Q: The target is a TetR-like C-terminal domain-containing protein from Streptosporangiales.

Target sequence: MRNLAELNVLVSIRVMDELADRLREAVLGRSGDQALRAFMDAYRGYVVANPGRYAAMIQTGMPESAELAEAGERLVDIVLATLREYGLEGADAIHATRCLRAAVHGFTVLESAGGFGRPVNLDDTYDLLTHMLITGLPKPAAPHP

Starting antibody Fv, with heavy (HC) and light (LC) chains each numbered sequentially: VH: EVQLVESGGGLIQPGGSLRLSCAASGFTISDYYMSWVRQAPGKGLEWVSVIEILGGTYYADSVKGRFTISRDNSKNTLYLQMSSLRAEDTAVYYCARTSYSSMKYWGQGTMVTVSS VL: DIQMTQSPFTLSASVGDRVTITCRASQSIDDFLNWYQQKPGKAPKLLIYAASNLQSGVPSRFSGSESGTDFTLTISSLQPEDFATYYCQQYYKYPYTFGQGTKVEIK

Predicted complex (target, then binder):
């Protein structure tokens, strides 16, 4: 016997795991700027294909759940690993993660809600957003051989 | 549920090689950071190595160049290949499933003794 | 590497006592510090993450705090099951490092 709040938690966990799997697959085997571009593209691709699932994932006010927290932590872990080669440490890594997440979330929520009314190619806007994020990060450490 | 079982420990001579295994169950190993931590008899904990969720590997200075962390996703198993072993590598070796920040799930450990 | 210096190495206390263990980092690590408990013959158990956040399932008598590079684990009312060794660990940057440990003995 489940209530609405418990069902929302289970749905959110499933969506977080699906998104994490897609992000991991996209970034695996890439490094530096290539990894970040792959991350950005996979994130948007998921939201475009699954706008209702994404909306369910980002709901606020859900009850505490260890499983929900663990699923969210895995998403953050993928972002942190994606940013590893930029040499960020401690709080700077968290700040960069928050900035990246805010940017992709804001774009994809606006896109899903029809918030871009002007007839300008959204793919180009997203490419520019990706470029802005990359140039705002410290340069990666020496490239892998 | 979540279980980690280390194996492959034993007695080895200095300069020898040994491969530790950590069999994981209840989760998919490639979805998480995985770490090795060791504890010499009567001593404290020492972080040894991590393999990150995206495959990057990092090591403590004391083992860098001698130890290699790896995983086989088809066997859901973490490995630590140890070579050029020294007496100071004598320890119980734990594997742990971790997030970026913390090691929530640990195995029981496997003992490695490096002695002539 | 970031050195973590724990004190005391050994602490004896009675059931019901307030117990304080300190850990000093050799540089600023923000709040990127964990506390672990280890009982004899067992693997460590996470108690506190991010300096002050209680891990799920850990009793509320445990708490963590920070001031600059000094970190404190407090047990507000020591229980018989709290006999263990406690370790701090920084995760600010690789290589991660532990303190030397504090053994808490119950009188």
């Amino acid at each position: 016997m489940r209530n609405l709040a418990e069902l929302n938690v289970l749905v959110s966990i499933r969506v977080m795991d699906e998104l994490a799997d897609r992000l991991r697959e996209a970034v695996l085997g890439r490094s530096g700027d290539q990894a970040l571009r792959a991350f950005m593209d996979a994130y948007r691709g998921y939201v475009v294909a699954n706008p209702g699932r994404y909306a369910a994932m980002i709901q606020t006010g859900m009850p505490e759940s260890a499983e929900l927290a663990e699923a969210g932590e895995r998403l953050v872990d993928i972002v942190l690993a994606t940013l590893r080669e930029y040499g960020l440490e401690g709080a700077d890594a968290i700040h960069a993660t928050r900035c990246l997440r805010a940017a992709v979330h804001g774009f994809t929520v606006l896109e899903s809600a029809g918030g871009f009314g002007r007839p300008v190619n959204l793919d180009d806007t997203y490419d520019l957003l990706t470029h802005m994020l990359i140039t705002g990060l410290p340069k990666p450490a020496a490239p892998h051989p | 549920e979540v279980q980690l079982v280390e194996s492959g420990g034993g007695l080895i001579q200095p300069g020898g090689s040994l491969r530790l295994s950590c069999a994981a169950s209840g989760f998919t190993i490639s979805d998480y950071y995985m770490s090795w931590v060791r504890q010499a008899p009567g001593k404290g904990l020492e972080w040894v190595s991590v393999i990150e969720i995206l495959g990057g590997t990092y090591y403590a200075d004391s083992v860098k160049g001698r130890f290699t962390i790896s995983r086989d996703n088809s066997k859901n198993t973490l490995y630590l290949q140890m070579s050029s072993l020294r007496a100071e590598d004598t320890a119980v070796y734990y594997c742990a499933r971790t997030s970026y920040s913390s090691m929530k799930y640990w195995g029981q450990g496997t003992m490695v003794t490096v002695s002539s | 590497d970031i050195q973590m210096t724990q004190s005391p190495f050994t602490l004896s206390a009675s059931v019901g006592d307030r117990v304080t263990i300190t850990c000093r980092a050799s540089q600023s690590i923000d709040d990127f510090l964990n506390w672990y408990q280890q009982k004899p013959g067992k693997a460590p158990k996470l108690l506190i993450y991010a300096a002050s956040n209680l891990q799920s399932g850990v009793p509320s008598r445990f708490s963590g705090s920070e001031s600059g590079t000094d970190f404190t684990l407090t047990i507000s009312s020591l229980q018989p099951e709290d006999f263990a060794t406690y370790y701090c660990q920084q995760y600010y940057k690789y290589p991660y490092t532990f303190g030397q440990g504090t053994k808490v003995e119950i009188k």

A: All structures and outcomes here are computed, and none has been confirmed by experiment.

Q: What does HC Leu54→Thr + HC Ser99→Lys do?

A: It comes out behind the starting design, our parent, in the prediction. HC Leu54 rests against target Arg24, Val27, Ala81 and Thr82, while HC Ser99 hydrogen-bonds to target Glu73. The mutant has no reliable pose, so its contacts are unknown, but the shorter, more polar threonine may cover that largely nonpolar patch poorly.

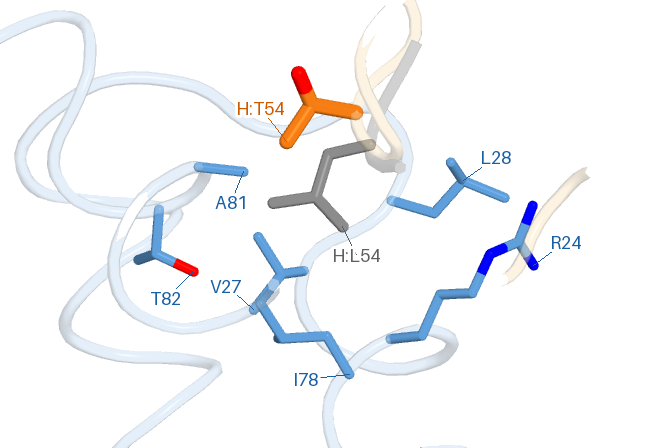
HC Leu54→Thr overlaid on the parent's pose near target Arg24, Val27, Ala81 and Thr82, with the old side chain gray, the new one orange and target residues blue. These views use one predicted model apiece and draw its polar contacts as dashes; the discussion ignores those that don't recur across predictions.

Q: How about HC Leu54→Gln + HC Tyr105→Phe?

A: This mutant also falls behind, with its placement uncertain. Glutamine brings a polar amide to leucine's patch, and phenylalanine lacks the hydroxyl with which HC Tyr105 can hydrogen-bond to target Glu70. Either could matter.

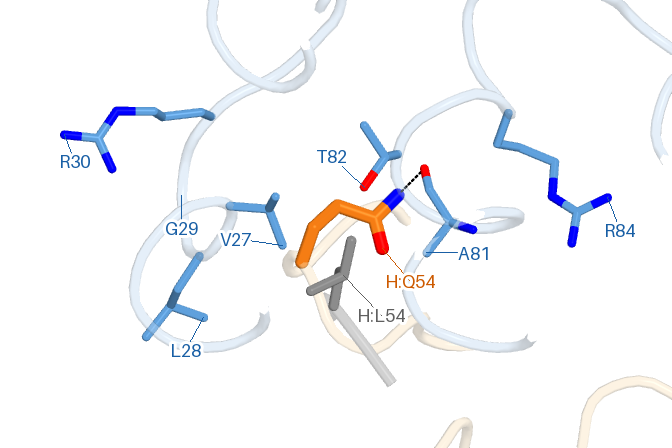
HC Leu54→Gln with target Val27, Ala81 and Thr82.

Q: And HC Asp31→Gly + HC Leu54→His + LC Asp30→Ser?

A: The prediction puts it behind the parent and settles on no dependable pose. Glycine cannot keep HC Asp31's salt bridge to target Arg74, and histidine is more polar than leucine. LC Asp30's hydrogen bond to the backbone of target Ala91 is also at risk.

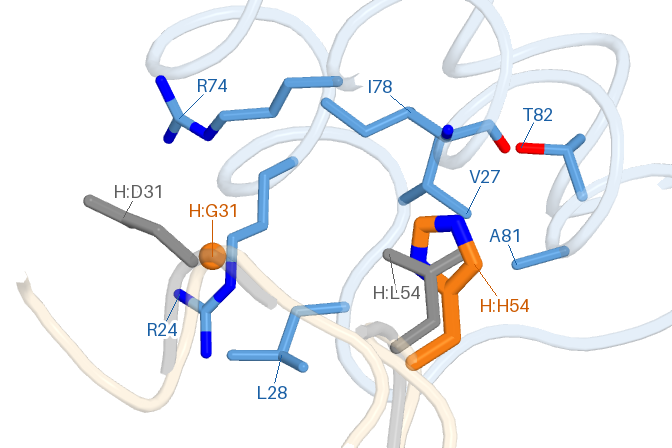
HC Leu54→His and HC Asp31→Gly overlaid on the parent's pose near target Arg24, Val27 and Arg74.

Q: What happens with HC Arg97→Thr + HC Ser99→Phe?

A: It comes out behind. In the parent, these residues meet an acidic stretch, with HC Arg97 forming a salt bridge to target Glu70 and HC Ser99 bonding to target Glu73. Removing a positive charge and a hydroxyl plausibly suits it less well, though the mutant's pose is too uncertain to tell.

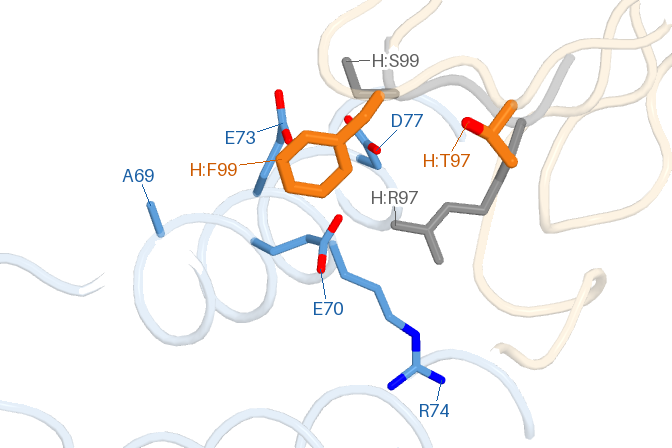
HC Ser99→Phe and HC Arg97→Thr overlaid on the parent's pose near target Glu70 and Glu73.

Q: What about HC Tyr100→Phe + HC Ser101→Lys + LC Phe32→Ile?

A: The parent stays ahead, and the mutant cannot be placed with confidence. HC Tyr100 lies against target Leu80 and bonds through its backbone to target Asp77, whereas HC Ser101 only grazes target Glu73. LC Phe32 covers target Gly90, Ala91 and Ile94, a surface that may suit a flat ring better than isoleucine.

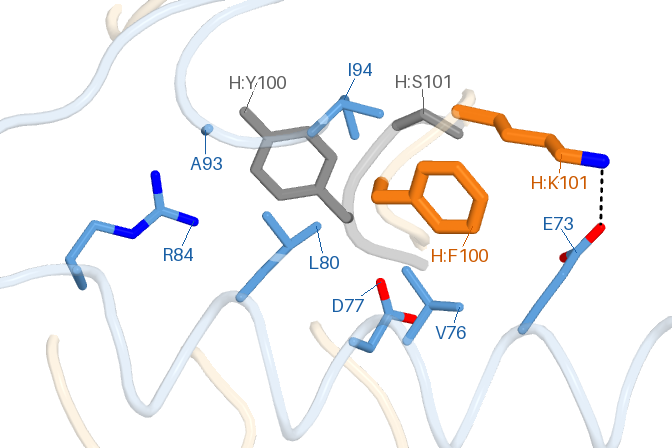
HC Tyr100→Phe and HC Ser101→Lys with target Glu73, Asp77 and Leu80.

Q: How does HC Asp31→Tyr + HC Leu54→Val + LC Tyr92→Ser fare?

A: It lands behind, again without a trustworthy pose. Tyrosine removes the charge pairing with target Arg74, and valine has less reach than leucine. Serine gives up the ring of LC Tyr92, which lies against target Glu89 and Gly90. Their effects cannot be separated.

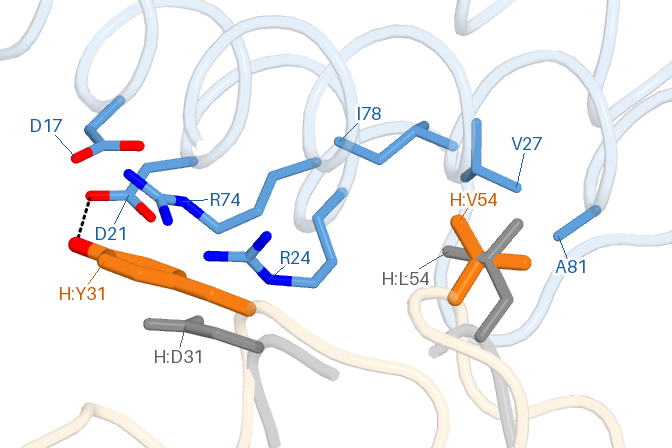
HC Leu54→Val and HC Asp31→Tyr with target Arg24, Val27 and Arg74.

Q: And HC Ile53→Asp + HC Leu54→Met + HC Arg97→Lys?

A: This one trails the parent in the prediction, its binding position unresolved. HC Ile53 contacts target Ile78, where a charged aspartate would probably be unwelcome. Methionine stays nonpolar and lysine stays positive, but neither need reproduce the original fit.

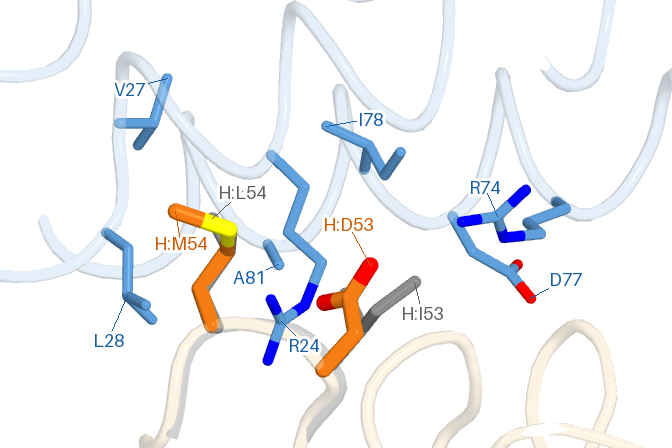
HC Ile53→Asp and HC Leu54→Met overlaid on the parent's pose near target Arg24, Val27 and Ile78.

Q: What does HC Tyr33→Asn + HC Tyr100→Val do?

A: It comes out far ahead in the prediction and becomes the parent. HC Val100 keeps the backbone hydrogen bond to target Asp77 but sits against target Glu73 and Val76 instead of Leu80. HC Asn33 only brushes Asp77, which the tyrosine had pressed against and hydrogen-bonded.

Hydrogen bonds also disappear from HC Ser99 to target Glu73, LC Asp30 to target Ala91 and LC Tyr94 to target Arg84. These losses hardly explain a gain. Perhaps smaller side chains let the loops settle better against the helix, but neither change can be credited alone.

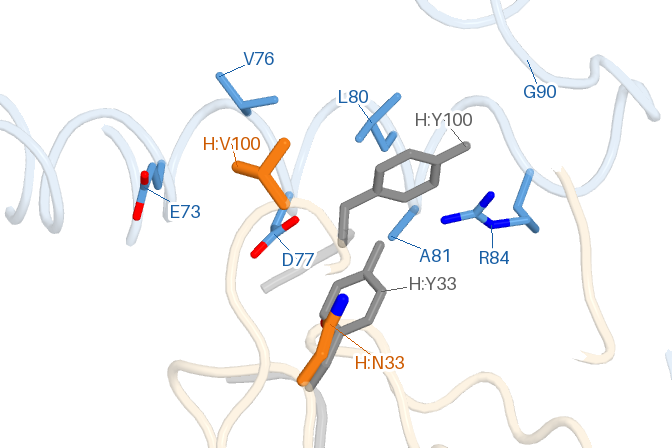
HC Tyr100→Val and HC Tyr33→Asn with target Glu73, Val76, Asp77 and Leu80.

Q: What about HC Asp31→Lys + LC Lys93→Arg?

A: It comes out level, so the parent stays. In this parent, HC Asp31 forms salt bridges with target Arg24 and Arg74 but sits near the like-charged target Asp21. Lysine pairs with Asp21 instead and still touches Arg74, so this mixed patch appears to accept either charge. LC Arg93 adds a salt bridge to target Glu89, which the lysine merely lay against, without evident benefit.

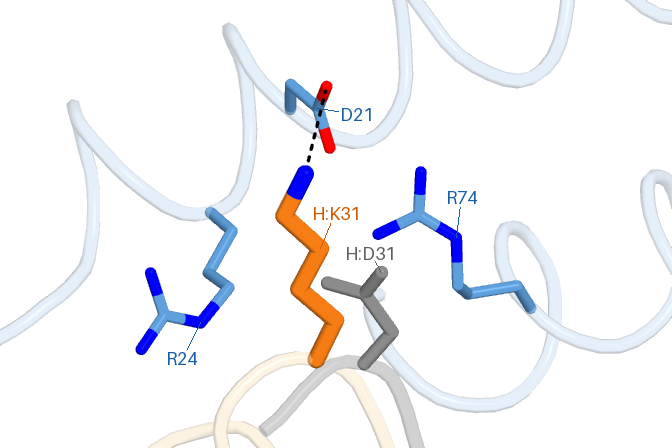
HC Asp31→Lys with target Asp21, Arg24 and Arg74.

Q: And HC Asp31→Lys + HC Ile53→Val + HC Lys104→Arg?

A: This mutant moves ahead in the prediction, and all three changes carry forward. HC Lys31 pairs with target Asp21, while neighboring HC Tyr32 now contacts and hydrogen-bonds to target Arg74. HC Val53 preserves the packing against target Arg24 and Ile78, and HC Arg104 preserves the salt bridge to target Glu73. HC Arg97 and Tyr105 lose their bonds to target Glu70. Since HC Lys31 also appeared in a level mutant, the gain may depend on the other changes or the combination.

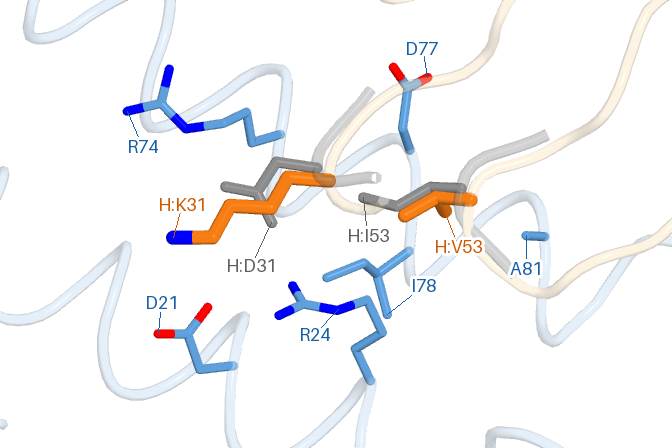
HC Ile53→Val and HC Asp31→Lys with target Asp21, Arg24, Arg74 and Ile78.

Q: How does HC Gly56→Lys + LC Phe32→Met + LC Lys93→Arg compare?

A: It is about even with the new parent and is not kept. HC Lys56 reaches target Glu85 from a position that had no steady contact, and LC Arg93 pairs with target Glu89. LC Met32 touches target Gly90 but loses Ala91 and Ile94. The added salt bridges might offset the lost packing, or neither may matter much.

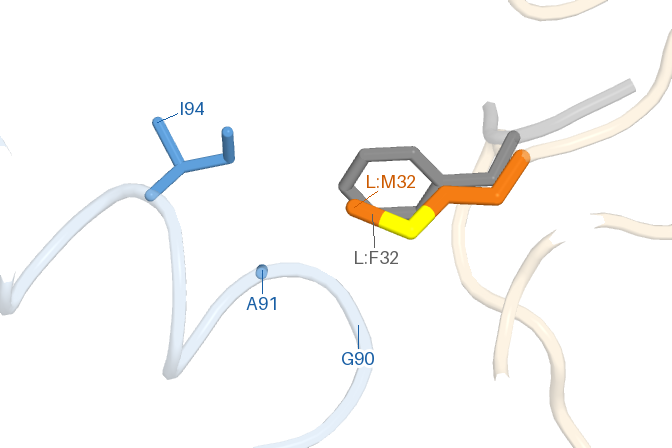
LC Phe32→Met with target Gly90, Ala91 and Ile94.

Q: What happens with LC Gln55→Tyr + LC Lys93→Arg?

A: The prediction barely moves, and the parent stands. Neither side chain at LC position 55 makes lasting contact with the target. LC Arg93 again bridges to target Glu89, while HC Ser99 stops packing against target Glu73.

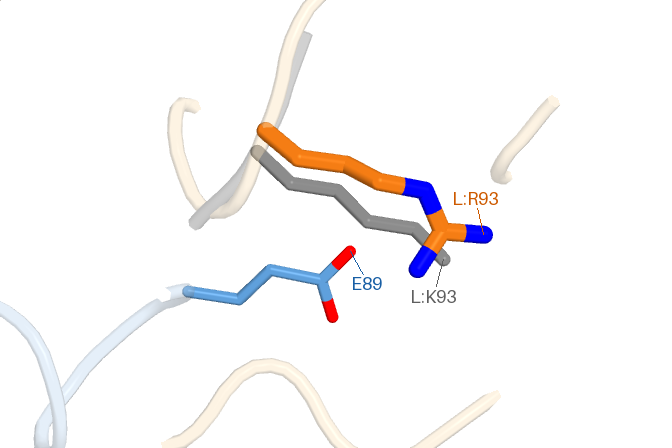
LC Lys93→Arg with target Glu89.

Q: And HC Tyr32→Arg + HC Leu54→His + LC Tyr94→Phe?

A: It comes out behind. HC Arg32 replaces a hydrogen bond to target Arg74 with a nearby like charge. HC His54 retains target Val27 and Ala81 and gains a backbone hydrogen bond to target Gly29, but loses Arg24 and Thr82. LC Phe94 lies against target Arg84 as the tyrosine did. Repulsion and reduced packing are plausible causes, despite new hydrogen bonds from HC Tyr58 to target Glu85 and HC Ser99 to target Glu73.

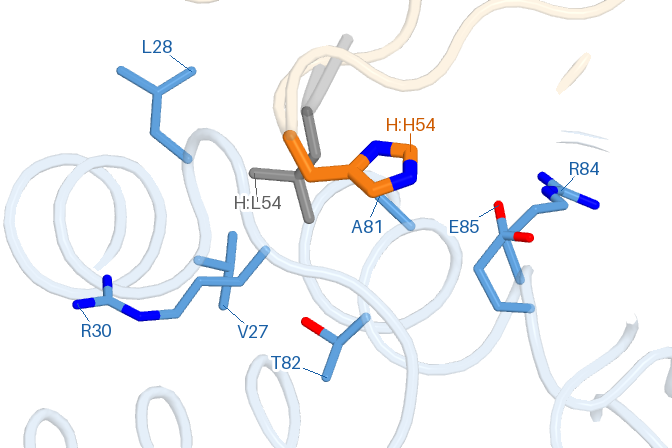
HC Leu54→His with target Val27, Ala81 and Thr82.

Q: What about HC Gly56→Lys + HC Thr98→Val + LC Lys93→Arg?

A: Mutant and parent come out roughly tied. The salt bridges to target Glu85 and Glu89 reappear, HC Val98 skims target Asp77 as threonine did, and HC Ser99 loses its packing against target Glu73. Even with LC Phe32 intact, the extra charge pairs bring no gain, possibly because water competes for them.

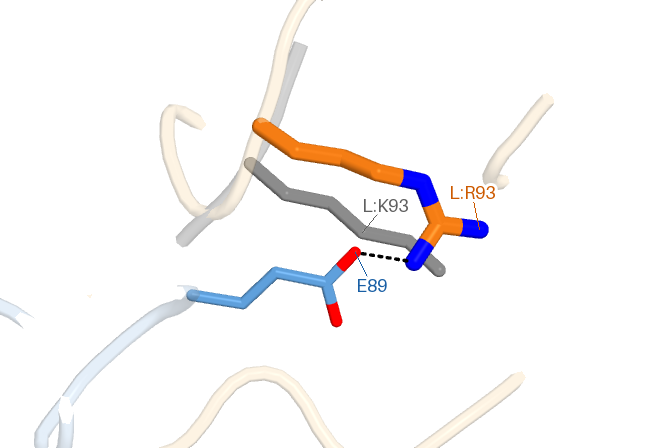
LC Lys93→Arg with target Glu89.

Q: Which design is best overall?

A: The one carrying HC Asp31→Lys + HC Tyr33→Asn + HC Ile53→Val + HC Tyr100→Val + HC Lys104→Arg. It comes out far ahead of the start, with a confidently predicted interface.

Its sequence: VH: EVQLVESGGGLIQPGGSLRLSCAASGFTISKYNMSWVRQAPGKGLEWVSVIEVLGGTYYADSVKGRFTISRDNSKNTLYLQMSSLRAEDTAVYYCARTSVSSMRYWGQGTMVTVSS VL: DIQMTQSPFTLSASVGDRVTITCRASQSIDDFLNWYQQKPGKAPKLLIYAASNLQSGVPSRFSGSESGTDFTLTISSLQPEDFATYYCQQYYKYPYTFGQGTKVEIK

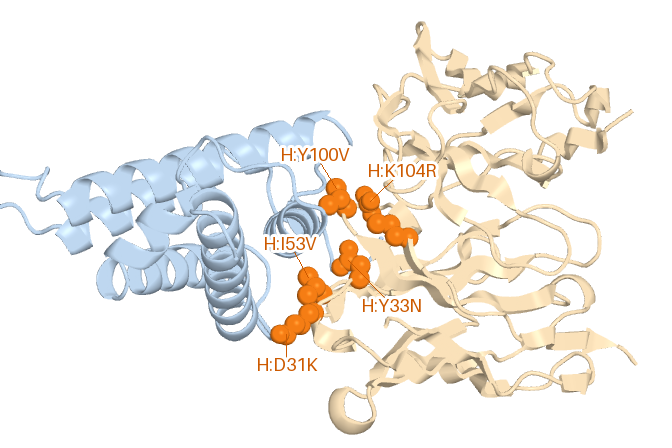
The whole final complex, with the target pale blue, the binder pale orange and side chains that differ from the start as orange spheres.

Q: What does this target want from a binder?

A: The predictions favor nonpolar HC Val53 and Leu54 against the patch around target Arg24, Val27, Ile78 and Ala81, and compact HC Val100 at target Val76, together with HC Asn33. Charges are matched by HC Lys31 at target Asp21, HC Arg104 at target Glu73 and HC Glu52 at target Arg84. Aromatic rings complete the modelled interface: HC Tyr32 at target Arg74, HC Tyr58 and LC Tyr94 at target Arg84, and LC Phe32 and Tyr92 around target Gly90.

The predictions discourage replacing HC Leu54, since every mutant that does so falls behind, though always with other changes present. A positive charge at HC position 32, beside target Arg74, also looks unfavorable, and extra salt bridges to target Glu85 or Glu89 offer no clear predicted advantage.